# Pairing a minibinder with a strand edge of bacterial guanylate kinase

This site on bacterial guanylate kinase posed a mixed chemical problem. A β-strand offered backbone groups for hydrogen bonding, a largely nonpolar patch lay beside it, and charged side chains, many of them acidic, ringed both. A binder had to cover the nonpolar surface while giving the surrounding polar groups either a partner or access to water.

Target sequence: MITDDKGRLFVISGPSGAGKGTVCDRIRELLPQAVFSVSATTRPPRNGEKDGEHYFFVSKSRFEQMINDGALLEYDRHFGNYYGTPKKFVVERLCEGKDVILEIDVAGALQVKENYPDCRLIFLAPPSIEALKERLKKRNSESDEQIAERLARVEKETANLNRYDYVVINDRLDKAVEEIIEILNSRR

Starting minibinder, 94 residues: SEEEREFDRNVERYAKLFEEEMAKRGAKLLKAEIKKVGDERELLLIFRSKEGEIIRILFLFIPSKNGIIIFLVKSNLDPFISLQVIINAMIKLR

The predicted pose of the binder on its target:
């Protein structure tokens, strides 16, 4: 319809432990003009965080109103706090012809795909299941049962792999970042 | 060009590596077909699983300076197994 002049929506997602945050931080450094969406959250700001820069810090009641108003592309809840992507910012940047990048979890990525079917989903994968297991073990004093539970979660997070447009393996940070930048620069 | 030839070799090597990973799981390759789509390549792989099921996997490959970018188009292979095989094949390709 009227999509020829719009920017493209990219979603970088993947299972826990794949290194999404580090990859995205590197992309921000290499492409300072890249537009990342700023998420809304109900958690309080941590030391050094600024409203409108790191997050839009909102009350729980305000967040719930945003849900009811359909003002979010996606949202999720972690440890009693909401996180979500404000729709307005993203739509406005896309209408200006700018590409927008979301850094969100798998559940959020699938929500975005439902609301915006033309988005490009990038699944960031770890270099091996063994490497992922070792990372989970390092975070913690977890038992074998807890590790197995987290690996089962990775399996669940992978259940919709066929909904993704790209698979990028994070075996080398620089290589994964370069591949994502090539995806972002592609004309597809 | 040299870059195109290297890209084609990488797609062929990936197909072989993917087959090898699937064979470890008892699957037998029935068909492998590479089709040129402009600068890109479609790779169709058809396997018979150990249980006798037909598994169809279609990949789209996009050329890149550091190798190839995999675009998973369609598959009836279990997604977690797919991810494991994709990872293992790509690590060996590199």
């Amino acid at each position: 319809m009227i999509t020829d002049d719009k920017g493209r929506l990219f979603v970088i997602s993947g299972p826990s432990g794949a290194g999404k945050g580090t990859v995205c931080d590197r992309i921000r450094e290499l492409l300072p003009q890249a537009v990342f969406s700023v998420s809304a959250t109900t958690r309080p700001p941590r030391n050094g965080e600024k409203d409108g820069e790191h997050y839009f810090f909102v009350s729980k009641s305000r967040f719930e109103q945003m849900i009811n108003d359909g003002a979010l592309l996606e949202y999720d809840r972690h440890f009693g706090n909401y996180y979500g992507t404000p729709k307005k910012f993203v739509v406005e940047r896309l209408c200006e012809g700018k590409d927008v990048i979301l850094e969100i979890d798998v559940a959020g990525a699938l929500q975005v795909k439902e609301n915006y079917p033309d988005c490009r989903l990038i699944f960031l994968a770890p270099p091996s299941i063994e490497a992922l297991k070792e990372r989970l073990k390092k975070r913690n004093s977890e038992s074998d049962e807890q590790i197995a539970e987290r690996l089962a979660r990775v399996e669940k997070e992978t259940a919709n792999l066929n909904r993704y447009d790209y698979v990028v393996i994070n075996d080398r940070l620089d290589k994964a970042v370069e591949e994502i930048i090539e995806i972002l620069n592609s004309r597809r | 060009s040299e870059e195109e030839r290297e890209f084609d070799r990488n797609v062929e090597r990936y197909a072989k590596l993917f087959e090898e990973e699937m064979a470890k799981r008892g699957a037998k390759l029935l068909k492998a077909e590479i089709k040129k789509v402009g600068d890109e390549r479609e790779l169709l792989l058809i396997f018979r699983s150990k249980e006798g099921e037909i598994i169809r996997i279609l990949f789209l490959f996009i050329p890149s300076k550091n190798g190839i970018i995999i675009f998973l188009v369609k598959s009836n292979l279990d997604p977690f197994i797919s991810l494991q095989v994709i990872i293992n094949a790509m690590i060996k390709l590199r």

In the starting model, the binder's fourth strand paired with the target through a backbone hydrogen bond between binder I70 and target V167. The binder's second helix lay across the patch formed by target F123, A125, I129, L161 and I169.

All structures and effects described here came from computation, and none was measured in an experiment. Each round was compared with the reference, meaning the best design up to that point. Mutations always refer to the binder.

## 1. I62Q + S64K

I62Q + S64K was predicted to weaken binding greatly. In the reference, I62 on strand 3 only grazed target Y166 and R188, while loop residue S64 hydrogen-bonded to target E182. Lysine could in principle pair with that glutamate, but the variant had no reliable docked structure. Loss of the short serine hydrogen bond was a possible cause, although the effects of the two mutations could not be separated. Neither was kept.

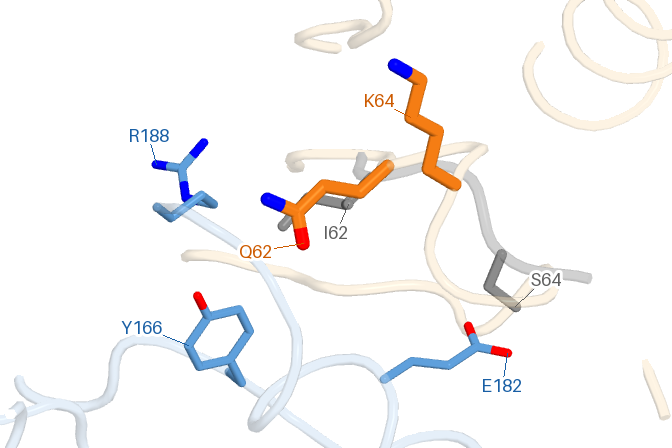
I62Q + S64K laid onto the earlier design's pose near target Y166, E182 and R188, with old side chains in gray, new ones in orange and target residues in blue. Throughout, dashed lines are the polar contacts of just the one model drawn; the discussion ignores those that don't recur across predictions.

## 2. R94D

R94D gave a far poorer predicted binder and was set aside. The binder's C-terminal arginine had formed salt bridges with target D171 and E179, despite lying close to the positive target K175. With aspartate there, the model could not place the binder with confidence. The charge reversal plausibly turned attraction to these carboxylates into repulsion.

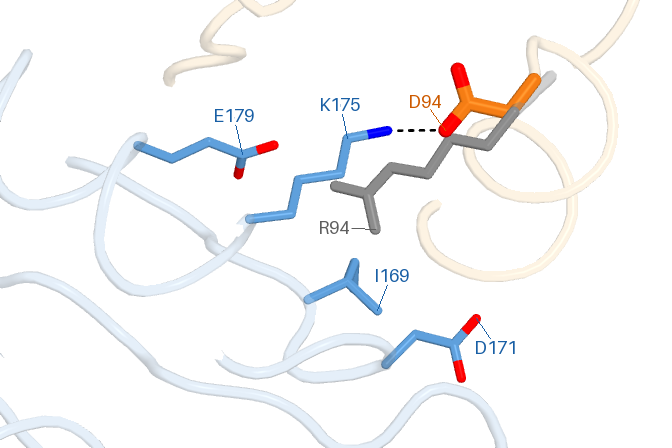
R94D beside target I169, D171, K175 and E179.

## 3. K65Y + I87V

With K65Y + I87V, the design was much less likely to bind, by the model. Binder K65, in a loop, had made only marginal contact with target E182, whereas I87 on helix 2 rested against target A125, P127 and I169. No dependable complex emerged for the variant. Valine, one carbon smaller, may have underfilled that nonpolar site, but the tyrosine could also have been responsible. The starting design remained the reference.

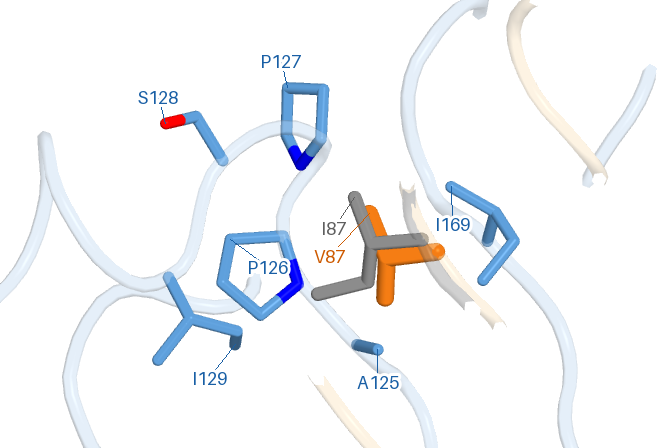
I87V among target A125, P127, I129 and I169.

## 4. I91K

I91K was predicted to be strongly deleterious. Near the end of helix 2, I91 had leaned on target D171. The lysine instead hydrogen-bonded to the backbone of target P127, and packing was lost between binder I69 and target Y166 and between binder I87 and target A125. This suggested that accommodating a charged side chain here disturbed the wider fit by more than the new bond repaid. The mutation was dropped.

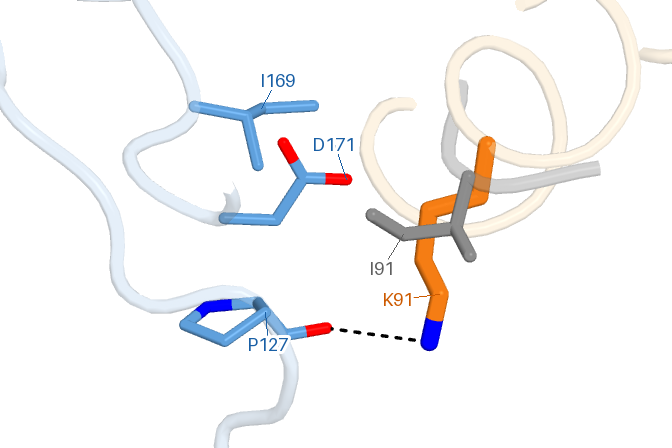
I91K with target P127, I169 and D171.

## 5. F80Y

F80Y sharply weakened predicted binding and was not retained. On helix 2, F80 had lain against target I129, E155 and T158, and the tyrosine variant yielded no trustworthy binding geometry. The added hydroxyl needs room and a hydrogen-bond partner, which this version of the interface may not have supplied. Without a dependable structure, that explanation stayed tentative.

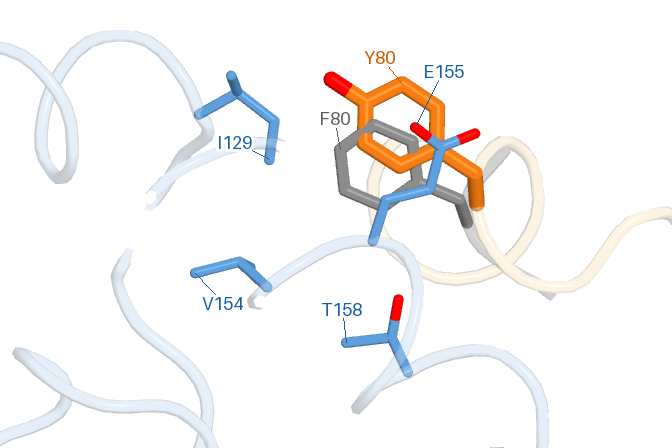
F80Y next to target I129, V154, E155 and T158.

## 6. F80Y + R94K

F80Y + R94K also produced a much poorer predicted binder. The model gave no convincing complex, so the fate of the ring's packing and of the salt bridges to target D171 and E179 was unknown. Lysine keeps arginine's charge but lacks its broad guanidinium group. Because F80Y alone had already been very damaging in this background, the round said little about R94K. The reference was unchanged.

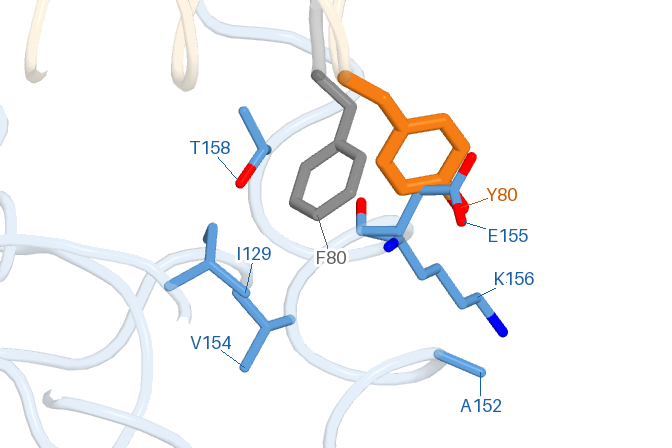
F80Y, with the variant laid onto the earlier design's pose, near target I129, E155 and T158.

## 7. S82L

S82L was predicted to strengthen binding greatly. The serine on helix 2 had scarcely reached target L161, whereas leucine packed against it. On strand 4, binder I69 gained contact with target E179 and binder I70 with target V167, although binder F71 lost its packing on target D165 and binder L72 its packing on target L161. Covering a target leucine with a larger nonpolar side chain probably improved burial and helped seat the strand. This variant became the reference.

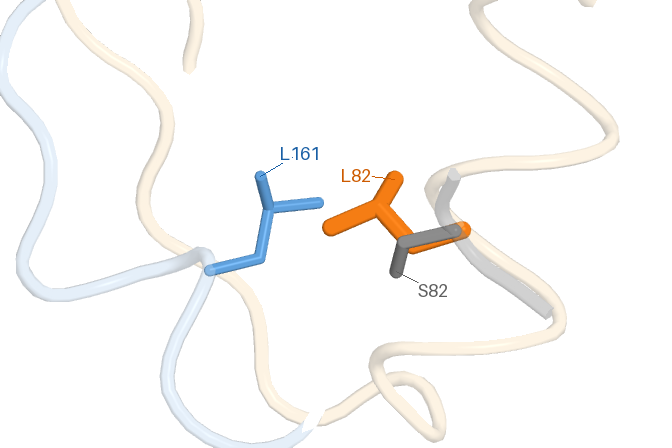
S82L and target L161.

## 8. L72G

L72G made binding far less likely, by the model. In the new reference, L72 on strand 4 formed a main-chain hydrogen bond with the backbone of target D165. Glycine lost that bond and only brushed target Y164 and D165, while binder N66 stopped packing against target K175. Glycine has the backbone groups needed for the same bond, so its flexibility may have loosened the strand in this sequence context. Leucine stayed in the reference.

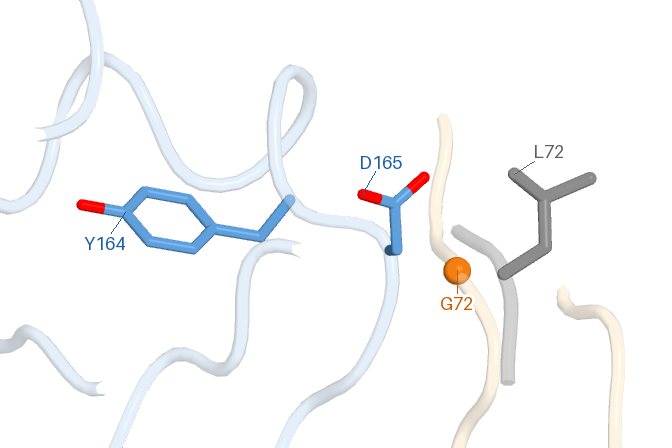
L72G alongside target Y164 and D165.

## 9. L60T

L60T was predicted to be beneficial and was carried forward with S82L. Neither leucine nor threonine at this strand 3 position made lasting contact with the target, although binder L72 gained packing against target D165. Threonine is β-branched and suits strands, so an indirect effect through the binder's sheet was conceivable. The contacts alone did not explain the gain.

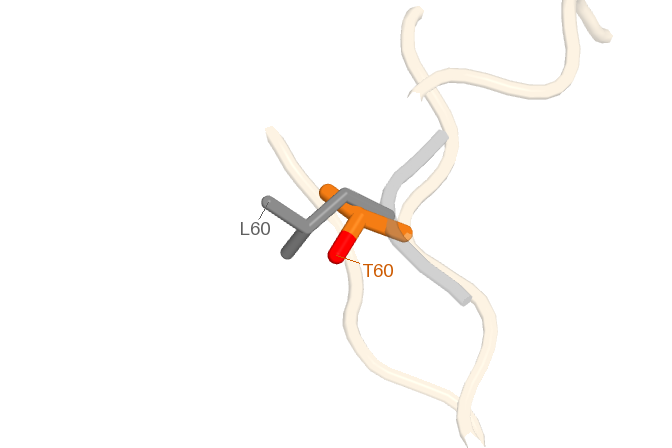
L60T, with no target residue near enough to be drawn.

## 10. I87Y

I87Y yielded a poorer predicted binder and was left out. Tyrosine kept the contacts with target P127 and I169 but exchanged target A125 for D171. Elsewhere, binder S64 went from hydrogen-bonding target E182 to merely touching it, and binder N66 and I69 lost packing on target K175 and E179, respectively. Binder I68 gained contact with target E178 and E179. The large ring appeared to shift the interface, suggesting that isoleucine fitted this site better.

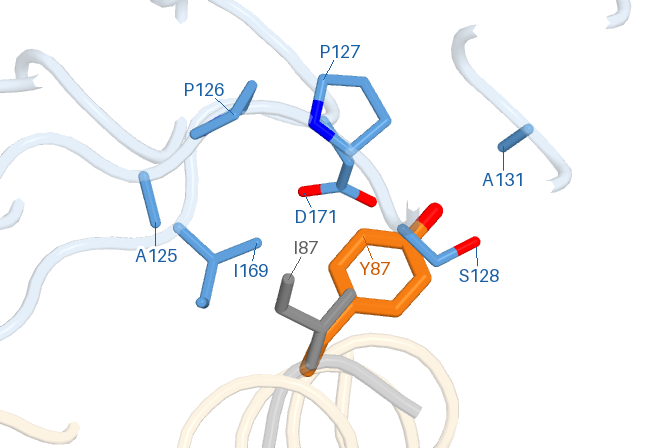
I87Y amid target A125, P127, I169 and D171.

## 11. I62Y

I62Y was predicted to be neutral. Where isoleucine had only skimmed target Y166, tyrosine packed against target Y166 and R188, but binder I69 lost its contact with target E179. The gain and loss may have offset each other. The position evidently had room for an aromatic ring, but the reference kept I62.

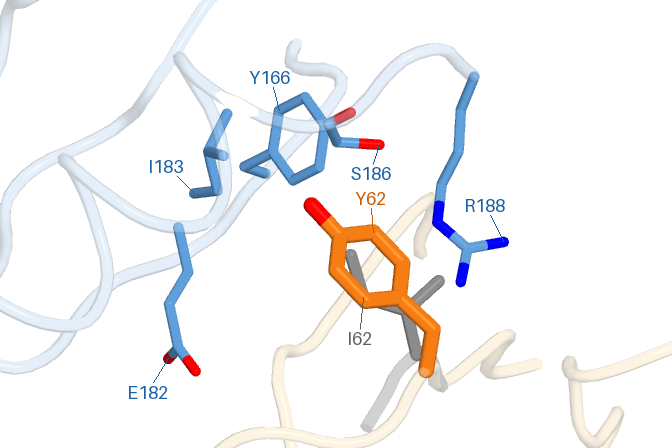
I62Y near target Y166, E182, I183 and R188.

## 12. F71H + L72G

F71H + L72G gave a better predicted binder. On strand 4, F71 had rested against target D165 and Y166. Histidine kept the Y166 packing and added a hydrogen bond to that residue. Binder G72 gave up leucine's packing on target D165 but retained the backbone hydrogen bond, and binder V73 gained contact with target L161.

L72G alone had been strongly deleterious in the round 8 prediction, so its effect apparently depended on context. The polar histidine ring may have held the strand in place, although L60T had also entered the reference since then, and F71H was not tested alone. Both mutations were carried forward.

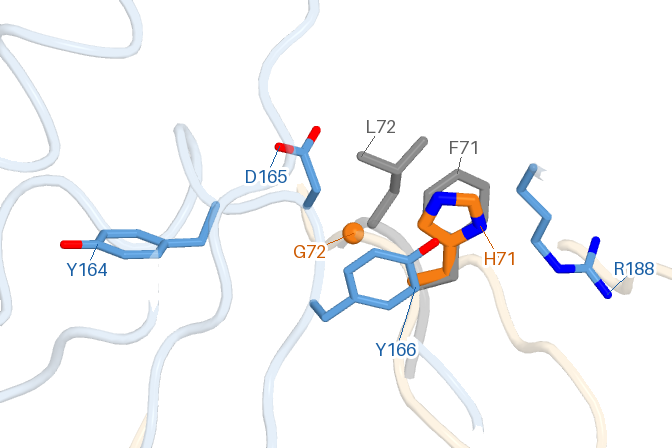
F71H + L72G with target Y164, D165, Y166 and R188.

## 13. I91W

I91W left predicted binding about the same and was not adopted. Binder I91 by now touched target P127, I169 and D171, while tryptophan kept only the D171 contact. The position seemed to tolerate bulk, which suggested that the earlier lysine had been penalized for its charge or polarity more than for its size.

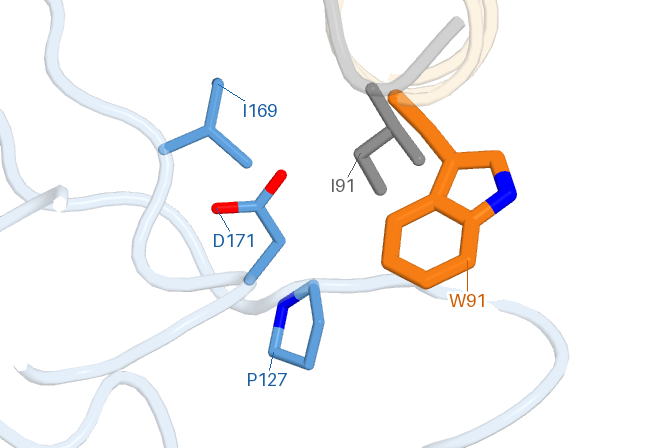
I91W beside target P127, I169 and D171.

## 14. K65G

The model rated K65G as neutral. Binder K65 had hydrogen-bonded to target E182 through its backbone, and glycine retained only a glancing contact. Neither that bond nor the lysine side chain appeared essential, perhaps because neighboring binder S64 also engaged the glutamate. The reference kept its lysine.

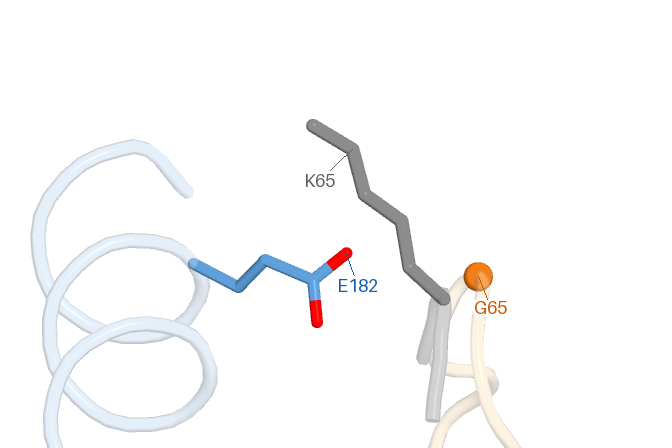
K65G and target E182.

## 15. I68H

With I68H, the design was about as likely to bind as the reference, by the model. Both side chains at this strand 4 position made only faint contact with target E179. Binder H71 switched its hydrogen bond from target Y166 to the backbone of target D165, and binder I91 lost contact with target I169. Position 68 looked peripheral, and the mutation was not taken forward.

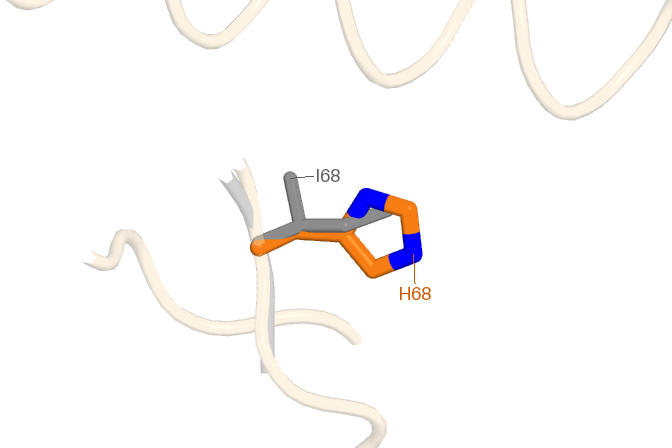
I68H, with no target residue close enough to appear.

## 16. I91V

I91V made no appreciable difference to predicted binding. Like tryptophan, valine touched target D171 but no longer packed against target P127 or I169. With both a smaller and a larger nonpolar residue tolerated, those extra isoleucine contacts seemed dispensable. The reference stood.

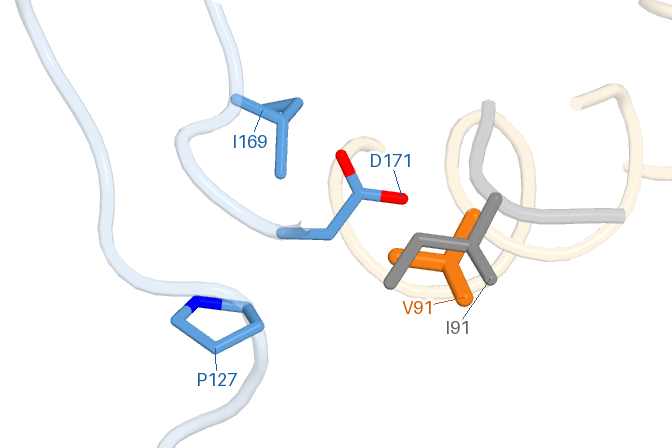
I91V near target P127, I169 and D171.

## 17. N66D + F80Y

N66D + F80Y was predicted to be neutral and was not kept. In the binder's loop, N66 had hydrogen-bonded to target K175 and E178. Aspartate formed a salt bridge with that lysine but sat near the like charge of the glutamate. Binder Y80 held its packing on target I129, K133 and T158 while losing target E155, and binder Q84 lost contact with target I129.

The large predicted penalty that F80Y carried in the starting design did not recur. The improved interface may have absorbed it, or N66D may have compensated; this round could not distinguish the two.

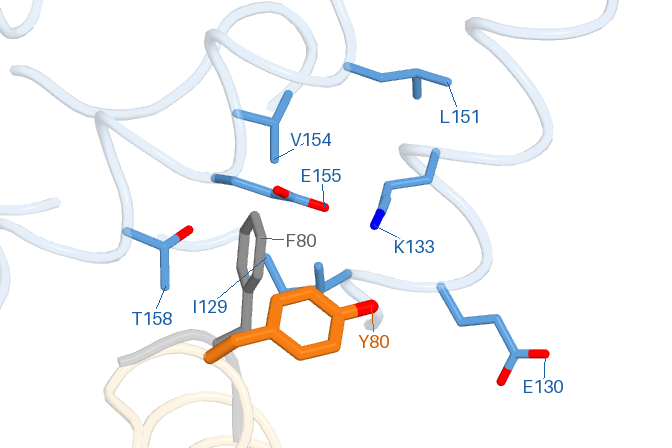
F80Y among target I129, K133, E155 and T158.

## The resulting design

The best design came from round 12 and carried L60T + F71H + L72G + S82L. It was a far better predicted binder than the start, and its interface was modelled with confidence.

Final sequence: SEEEREFDRNVERYAKLFEEEMAKRGAKLLKAEIKKVGDERELLLIFRSKEGEIIRILFTFIPSKNGIIIHGVKSNLDPFILLQVIINAMIKLR

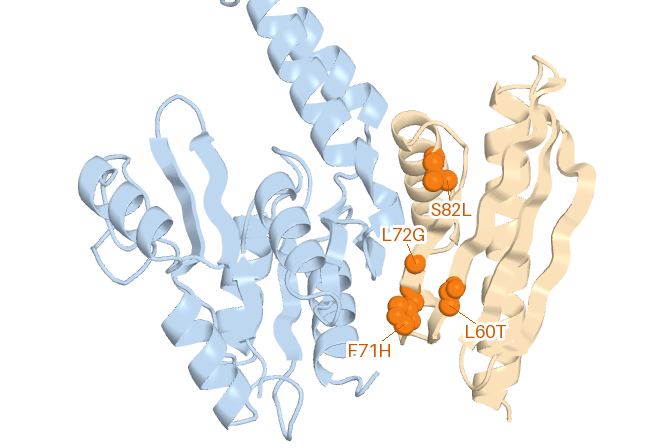
The whole final complex, with the target in pale blue, the binder in pale orange and the side chains that differ from the start as orange spheres.

## What the predictions favored at this site

The predictions favored a paired strand beside a nonpolar helix face. Binder positions 70 and 72 made backbone hydrogen bonds to target V167 and D165, with binder H71 packing on and hydrogen-bonding to target Y166. Glycine at 72 was favored only in the design that also carried H71 and T60. On the binder's helix, leucine at 82 against target L161 gave the clearest single gain. Binder P79, F80, L83, I87 and M90 completed that face, with isoleucine preferred to tyrosine at 87 and phenylalanine the safer choice at 80.

Around this core, the favored design matched the target's charges. Binder R94 paired with target D171 and E179, and binder D39 and E40 with target R188. Small polar residues at binder positions 64 and 66 hydrogen-bonded to target E182, K175 and E178. Binder positions 62, 65, 68 and 91 accepted some substitutions without benefit. By the model, the changes to avoid were an acidic residue at 94, lysine at 91, a bulky ring at 87 and glycine introduced alone at 72.